# Interface chemistry of a minibinder against an Agromyces PhnB-like protein

The target was a PhnB-like domain-containing protein from Agromyces, and the sequence used may represent one domain of it. The site comprised strands bearing histidine and methionine, a helical segment with two phenylalanines, and neighbouring loops rich in acidic residues.

Target sequence: MSVLLTPYLSFRDEAREAMEFYHSIFGGELTLSTFGDFDAAENPVEADKIMHAHLVSGDLNLMGADTPNEMPFEAGTNFAVSLSGGHEDEGRLREYWERLTDDGQVTVDLEPTPWGDAFGLVVDRYGVQWMVAIGRASVPATTATADRETADE

Starting minibinder, 69 residues: SSWRRLISRMLRSYRKNELSKIGIRILEAALKAESPEEAAREIARRAPEIEDIDEAAIFLKFAEIVASR

Predicted structure:
Amino acid sequence: MSVLLTPYLSFRDEAREAMEFYHSIFGGELTLSTFGDFDAAENPVEADKIMHAHLVSGDLNLMGADTPNEMPFEAGTNFAVSLSGGHEDEGRLREYWERLTDDGQVTVDLEPTPWGDAFGLVVDRYGVQWMVAIGRASVPATTATADRETADE
Amino acid sequence: SSWRRLISRMLRSYRKNELSKIGIRILEAALKAESPEEAAREIARRAPEIEDIDEAAIFLKFAEIVASR
Repeated sequence: MSVLLTPYLSFRDEAREAMEFYHSIFGGELTLSTFGDFDAAENPVEADKIMHAHLVSGDLNLMGADTPNEMPFEAGTNFAVSLSGGHEDEGRLREYWERLTDDGQVTVDLEPTPWGDAFGLVVDRYGVQWMVAIGRASVPATTATADRETADE
Repeated sequence: SSWRRLISRMLRSYRKNELSKIGIRILEAALKAESPEEAAREIARRAPEIEDIDEAAIFLKFAEIVASR
């Protein structure tokens, strides 16, 4: 049994909308539980806040929750959720990128690095920072040798 | 106190809706605490006994809320 690492996204009020947005992008199964489901809302106005949300789509796992109004909440910029894959995943990763950037703030355009991998960075419409990384196509050995000889010139 | 009332409400909801027995036992143990910090620690300490990862996460979130009282 291995240790699992799952992003747990905190929101003031928008966990339902955010997790439904991610569900529309990644597919899979979304489970939502409210504070009201457990009679855990101190104020009835907060009964519809999300106490726990879990999105599972293949290997992708995201969790999220709202924060009761009495508890401190500050959105930060100190981390990002990274989506990465190989060249064979490029189509899917570019679709995720397009969806995540819709009504978001792109901070690094998704463009190739000098080594051919592509990398992009965006803060989405709910304030969550995402990185997307796409591995380059493999370079055939004969082509790579030819390129090195040319570069030496 | 407000934190005991909060735990009591969740316990009643668990019993009423016939939710997990392990969740009920954890909430019952937490009601024996003498402070919100002690109650939160008891809930958090026992959340790993819950096999359902979503239910365990709910209990960890609840412990955080209890501790804030």

All structures and effects on binding were computed rather than measured. Each mutant was made from, and compared with, the best design so far. Edits always refer to the binder, and target residues are identified as such.

## 1. K61R + R69Q

Predicted binding after K61R + R69Q was on par with that of the starting design, which was retained. In binder helix 4, R61 preserved the lysine's contacts with target A65 and the D66 backbone and added a hydrogen bond to the backbone of target M51. At the binder's C-terminus, Q69 gave up a salt bridge to target E70. The changes may have cancelled, or each may have mattered little.

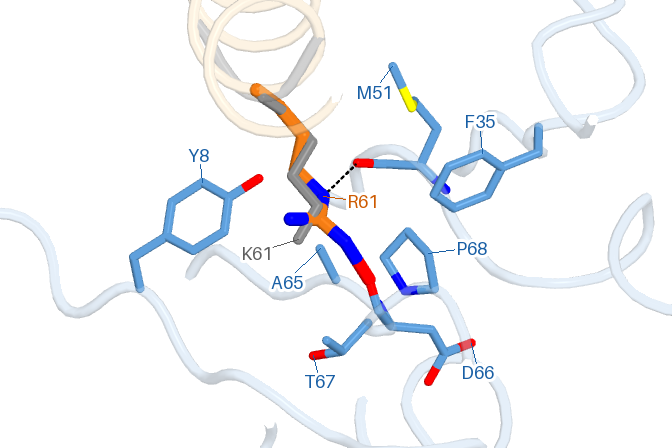
K61R near target M51, A65 and D66, with the old side chain gray, the new one orange and target residues blue. The close-ups each come from a single predicted structure, whose polar contacts are dashed; the text counts only contacts that most of the models share.

## 2. R9Q + D54Q

R9Q + D54Q was predicted to disfavor complex formation strongly and was discarded. In binder helix 1, R9 had formed a salt bridge with target D39, while D54 in helix 4 had hydrogen-bonded to target H52 and H54. Both edits removed a charge from a polar contact, but the mutant could not be placed reliably on the target, so its own contacts were unknown.

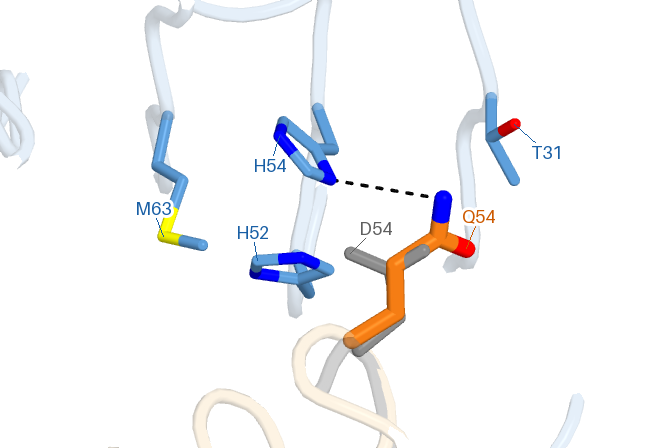
D54Q beside target H52 and H54.

## 3. L19Y + S68A

Under L19Y + S68A, predicted affinity went up, and both edits were carried forward. In a binder loop, Y19 lay against target F38 as leucine had and also hydrogen-bonded to the backbone of target D37. Binder A68 kept serine's contact with target M71. Tyrosine's combination of ring and hydroxyl offered a plausible explanation, although the edits were not tested apart.

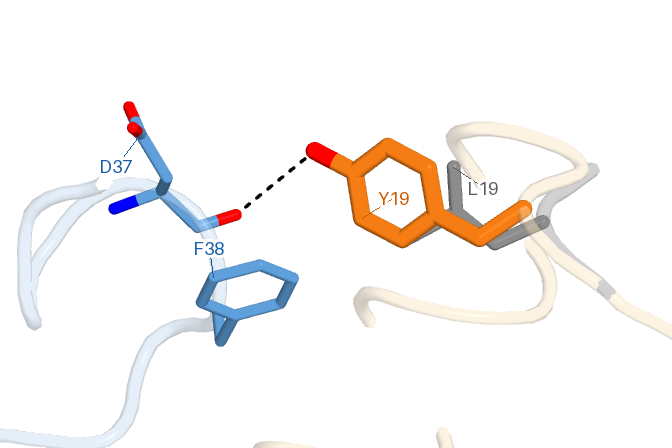
L19Y beside target D37 and F38.

## 4. N17S + Y19E

The binder with N17S + Y19E was a weaker predicted hit than the best design so far and was dropped. Binder N17 had only grazed target D37, so serine had little to lose. E19, however, lost both of tyrosine's contacts, and its carboxylate was probably a poor match for aromatic F38 and acidic D37 on the target.

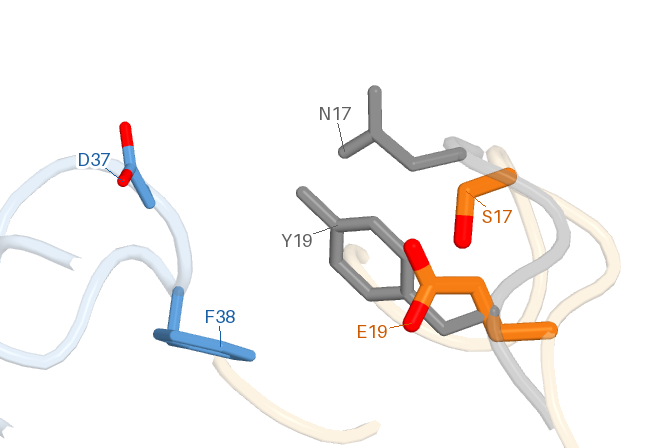
Y19E and N17S with target D37 and F38.

## 5. I53E + K61R

I53E + K61R was expected to leave the binder holding the target about as tightly, and neither edit was kept. In helix 4, E53 retained isoleucine's contact with target M63 and added a hydrogen bond to target H54. Binder R61 bonded to the target D66 backbone just as lysine had. The cost of desolvating glutamate may have offset its new bond.

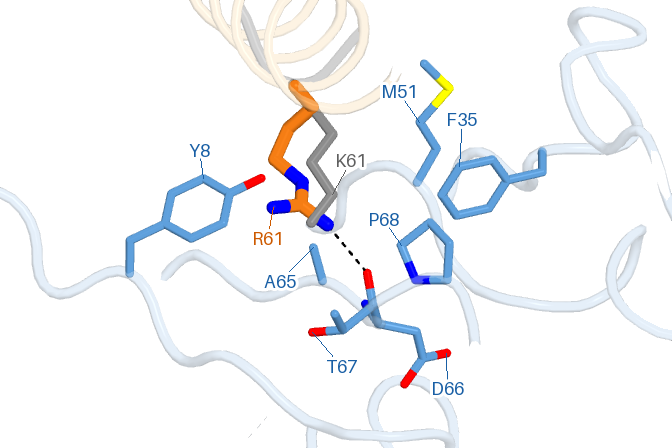
K61R near target A65, D66 and T67.

## 6. R9N + I65F

The R9N + I65F mutant was predicted to be less able to bind and was set aside. Binder N9 still reached the backbone of target D39 but lost the salt bridge and the bond to target A41. In helix 4, the bulkier F65 traded target M71 for K49 and T67. Binder S13 and Y19 also lost their bonds to target D37, and either edit could have contributed.

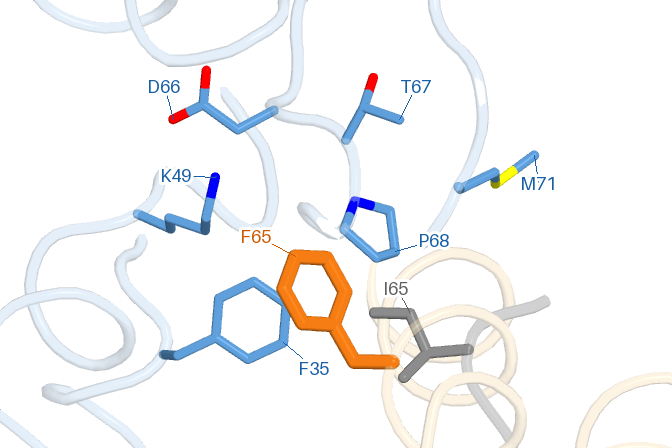
I65F among target F35, K49, T67, P68 and M71.

## 7. I7T + S13R

Modelled binding after I7T + S13R was better than that of the best design so far, and both helix 1 edits were adopted. Position 7 made no persistent contact before or after. R13 preserved serine's contacts with target D37 and F38, added a bond to the target G36 backbone and rested against target D39. A long, cationic hydrogen-bond donor plausibly suited this acidic stretch, though a contribution from T7 could not be excluded.

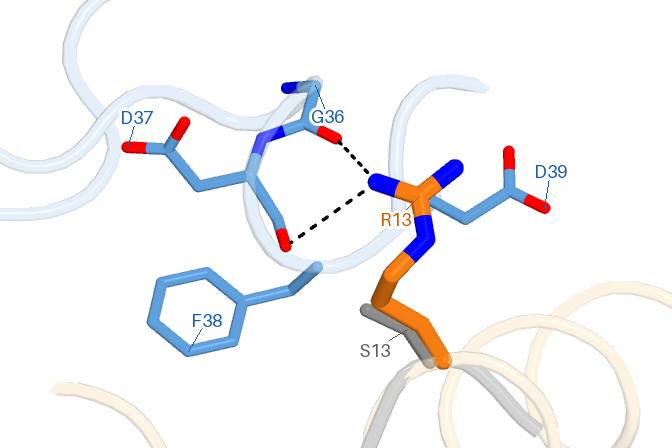
S13R beside target G36, D37, F38 and D39.

## 8. R9F + R12Q

In the calculations, R9F + R12Q greatly disfavored complex formation and was rejected. Binder F9 still touched target D39, but its ring could supply neither the salt bridge nor the bond to target A41. Position 12 had no lasting contact in either form. Binder R13 took up a salt bridge with target D39 while releasing target G36, which apparently did not compensate.

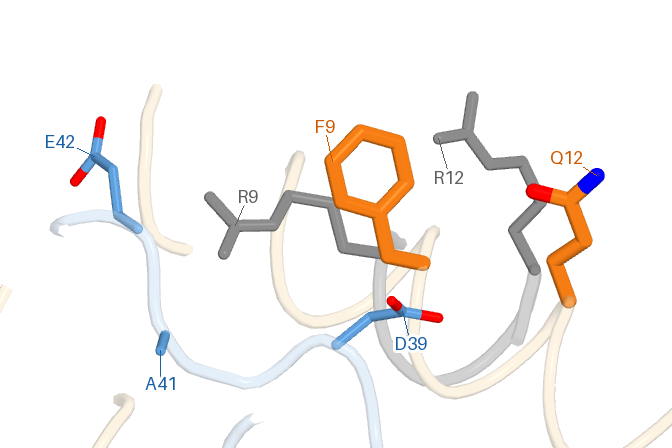
R9F and R12Q with target D39, A41 and E42.

## 9. R9E + Y19L

Under R9E + Y19L, computed affinity fell steeply, and the pair was abandoned. Binder E9 placed a negative charge beside target D39, turning an attraction into a likely repulsion. Restoring leucine at binder position 19 removed the contacts with target D37 and F38, so two neighbouring parts of the interface were disturbed together.

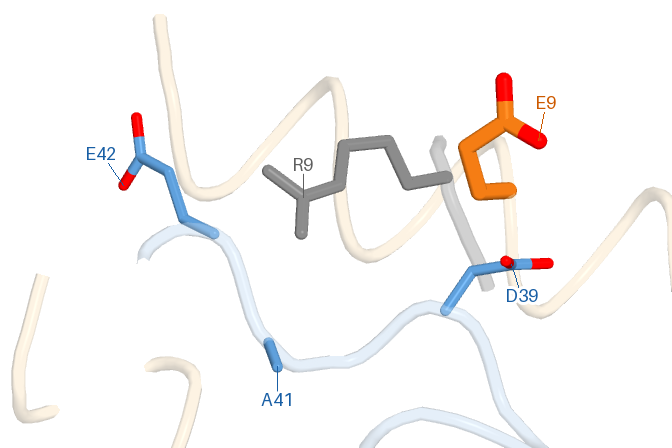
R9E near target D39, A41 and E42.

## 10. R9Q + E64R

R9Q + E64R gave a weaker predicted hit than the best design so far and was not retained. Like asparagine earlier, binder Q9 bonded to the backbone of target D39 without pairing with its charge. In helix 4, R64 only brushed target M71, against which glutamate had packed. The result again suggested that a neutral amide could not replace R9, although the second edit confounded the comparison.

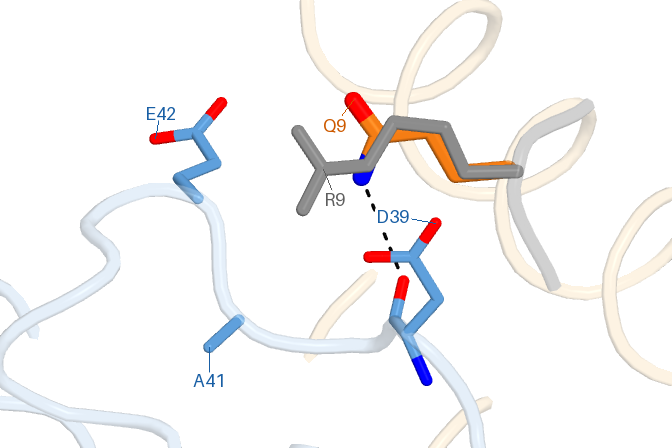
R9Q near target D39, A41 and E42.

## 11. M10K + K61E

M10K + K61E was expected to leave the binder attached far less tightly and was discarded. Binder M10, in helix 1, had rested on target F38, and binder K61 had bonded to the target D66 backbone. No dependable bound arrangement emerged for the mutant. Conceivably, lysine introduced charge into a nonpolar contact, while glutamate could not donate the former hydrogen bond.

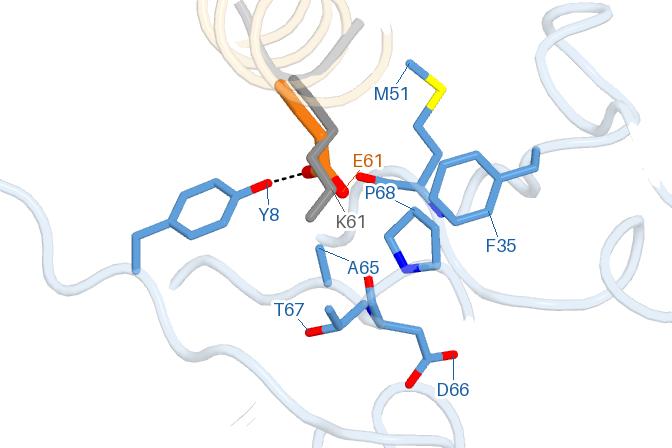
K61E near target M51, A65 and D66.

## 12. K61R + R69M

The K61R + R69M mutant was predicted to be about as able to bind, so the best design so far stood. Binder R61 bonded to the backbones of target M51 and D66. Binder M69 touched target E42 but lost the salt bridges that arginine had made to target E42 and E70. These terminal ion pairs may have been too exposed to contribute much.

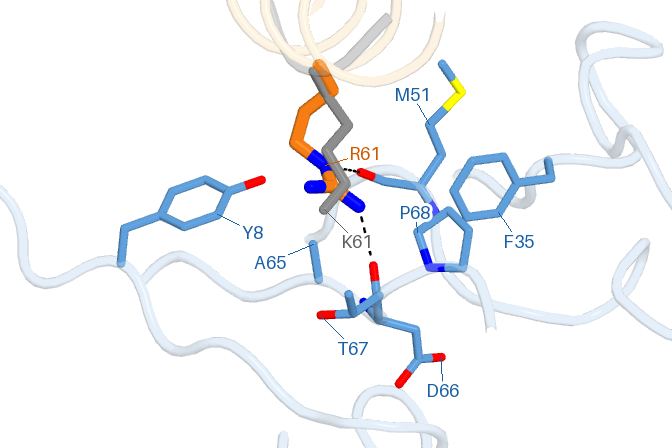
K61R with target F35, M51 and D66.

## 13. R9P + Y14W

Predicted binding after R9P + Y14W was far worse than that of the best design so far, and neither edit survived. Binder W14 met target F38 as tyrosine had. P9 lost the salt bridge to target D39 and the bond to target A41, and proline may also have distorted helix 1. Consistent with a wider disturbance, binder R13 and Y19 lost bonds to target G36 and D37, respectively.

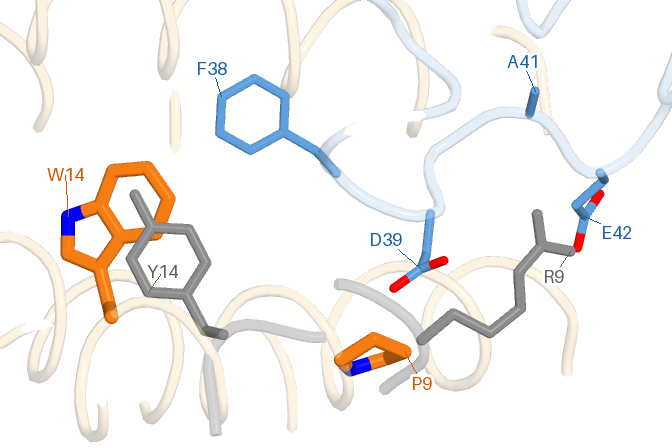
R9P and Y14W with target F38, D39 and A41.

## 14. A56E + R69Q

A56E + R69Q was predicted to favor complex formation, and the mutant became the best design so far. Position 56 in helix 4 had no sustained contact as either residue, and Q69 gave up the salt bridges to target E42 and E70. The contacts therefore did not explain the gain, though they again suggested that the terminal arginine was dispensable.

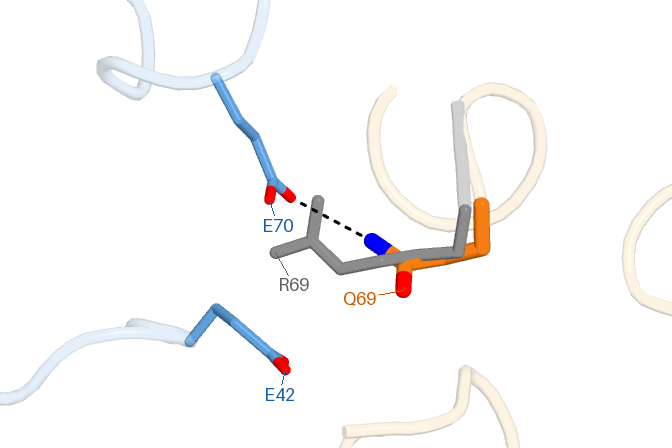
R69Q near target E42 and E70.

## 15. Y19R + A57R

Under Y19R + A57R, modelled affinity dropped sharply, and the edits were rejected. Binder R19 formed a salt bridge with target D39 in place of tyrosine's contacts with target D37 and F38. In helix 4, R57 lost alanine's contact with target H52, and the binder shifted on the target. Arginine may have been too large there, and the new ion pair did not rescue the mutant.

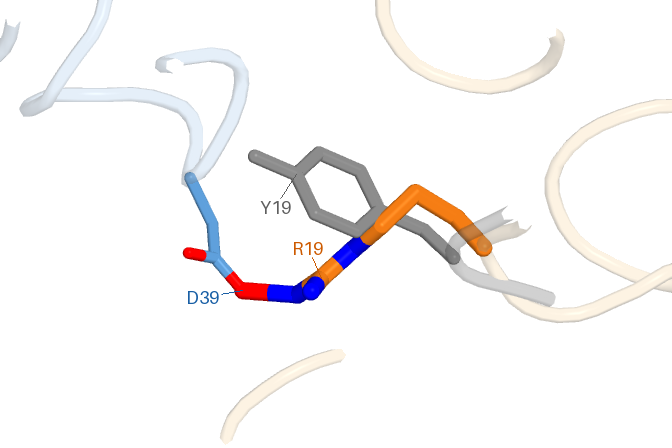
Y19R near target D39, with the old binder superimposed on the new pose.

## 16. E64V + A68V

The binder with E64V + A68V was a weaker computed hit than the best design so far and was dropped. Both helix 4 positions had lain against target M71. V68 kept that contact without gaining partners, whereas V64 scarcely reached it, and binder R13 lost its bond to target D37. The β-branched valines may also have made the helix less stable.

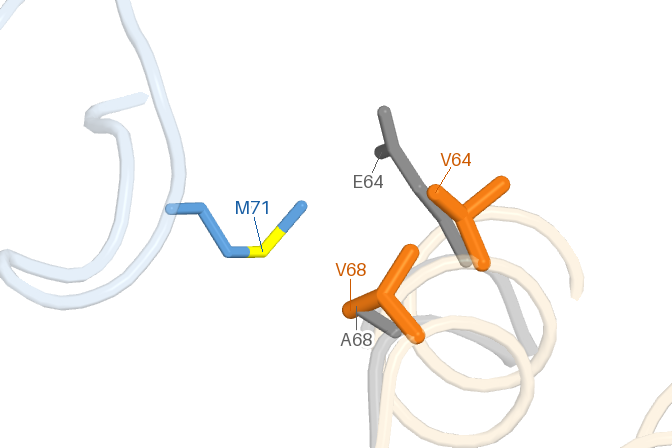
A68V and E64V beside target M71.

## 17. E64D + A68F

E64D + A68F was expected to leave the binder holding the target more tightly, and both edits were kept. Binder D64, like valine, made only glancing contact with target M71. F68, however, extended beyond target M71 to E70 and P72. A broad ring lying across this loop plausibly outweighed the reduced contact at position 64, although neither edit was tested alone.

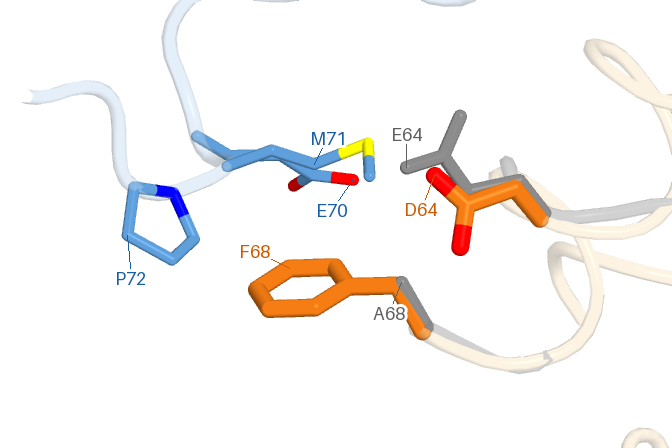
A68F and E64D with target E70, M71 and P72.

## 18. D54Q + F68L

The D54Q + F68L mutant was predicted to be much less able to bind and was set aside. Binder Q54 still hydrogen-bonded to target H52 and H54 but no longer packed against the former, and binder I53 lost target M63. Binder L68 reached only target M71. Preserving the hydrogen bonds was thus insufficient, which suggested a role for aspartate's size or charge, the ring at position 68, or both.

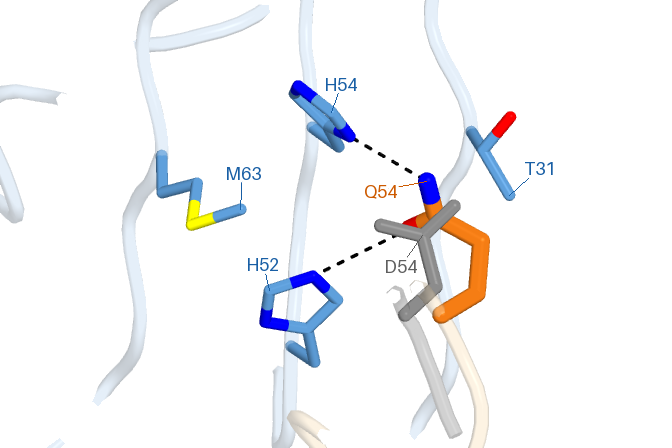
D54Q near target H52, H54 and M63.

## 19. M10W + Y19N

Computed binding after M10W + Y19N was far worse than that of the best design so far, which was retained. Binder N19 made neither of tyrosine's contacts. W10 still met target F38, but binder A57 and F62 lost touch with target H52 and A40, respectively. Crowding by the indole may have compounded the loss in the binder's loop.

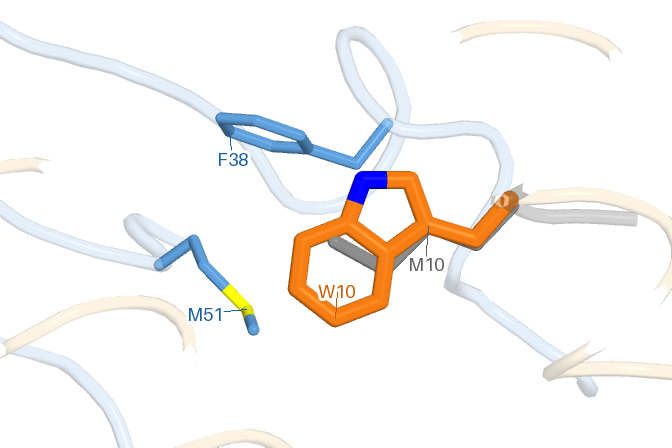
M10W near target F38 and M51.

## The final design and the target's preferences

The best design overall was mutant 17, which carried I7T + S13R + L19Y + A56E + E64D + S68F + R69Q relative to the start. It was predicted to bind far better than the starting design, and its interface was modelled with confidence.

Final sequence: SSWRRLTSRMLRRYRKNEYSKIGIRILEAALKAESPEEAAREIARRAPEIEDIDEEAIFLKFADIVAFQ

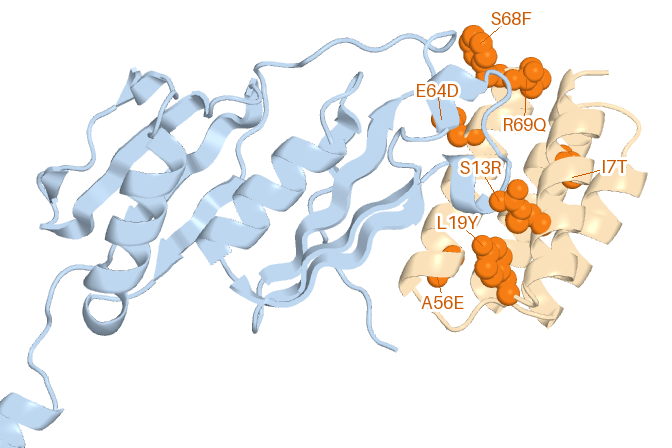
The final complex, with the target pale blue, the binder pale orange and side chains that differ from the start shown as orange spheres.

Along target residues G36 to A41, the predictions favored arginines at binder positions 9 and 13, the first pairing with target D39 and both bonding to the backbone. Target F38 was surrounded by the nonpolar surfaces of binder M10, Y14, Y19 and I58, with Y19 adding a hydrogen bond.

On helix 4, they favored aspartate at 54 against the target histidines, a small residue at 57, and lysine or arginine at 61 for the target D66 backbone. Hydrophobic binder residues F62 and I65 covered target M51, F35 and P68, and an aromatic ring at 68 spanned target E70 to P72. Binder positions 53 and 69 appeared more tolerant.

Because edits came in pairs, these assignments remained inferences. With that caution, the predictions argued against replacing binder R9, Y19 or D54, placing charge or great bulk at 10, enlarging 57 or 65, making 61 acidic, or putting valines at 64 and 68.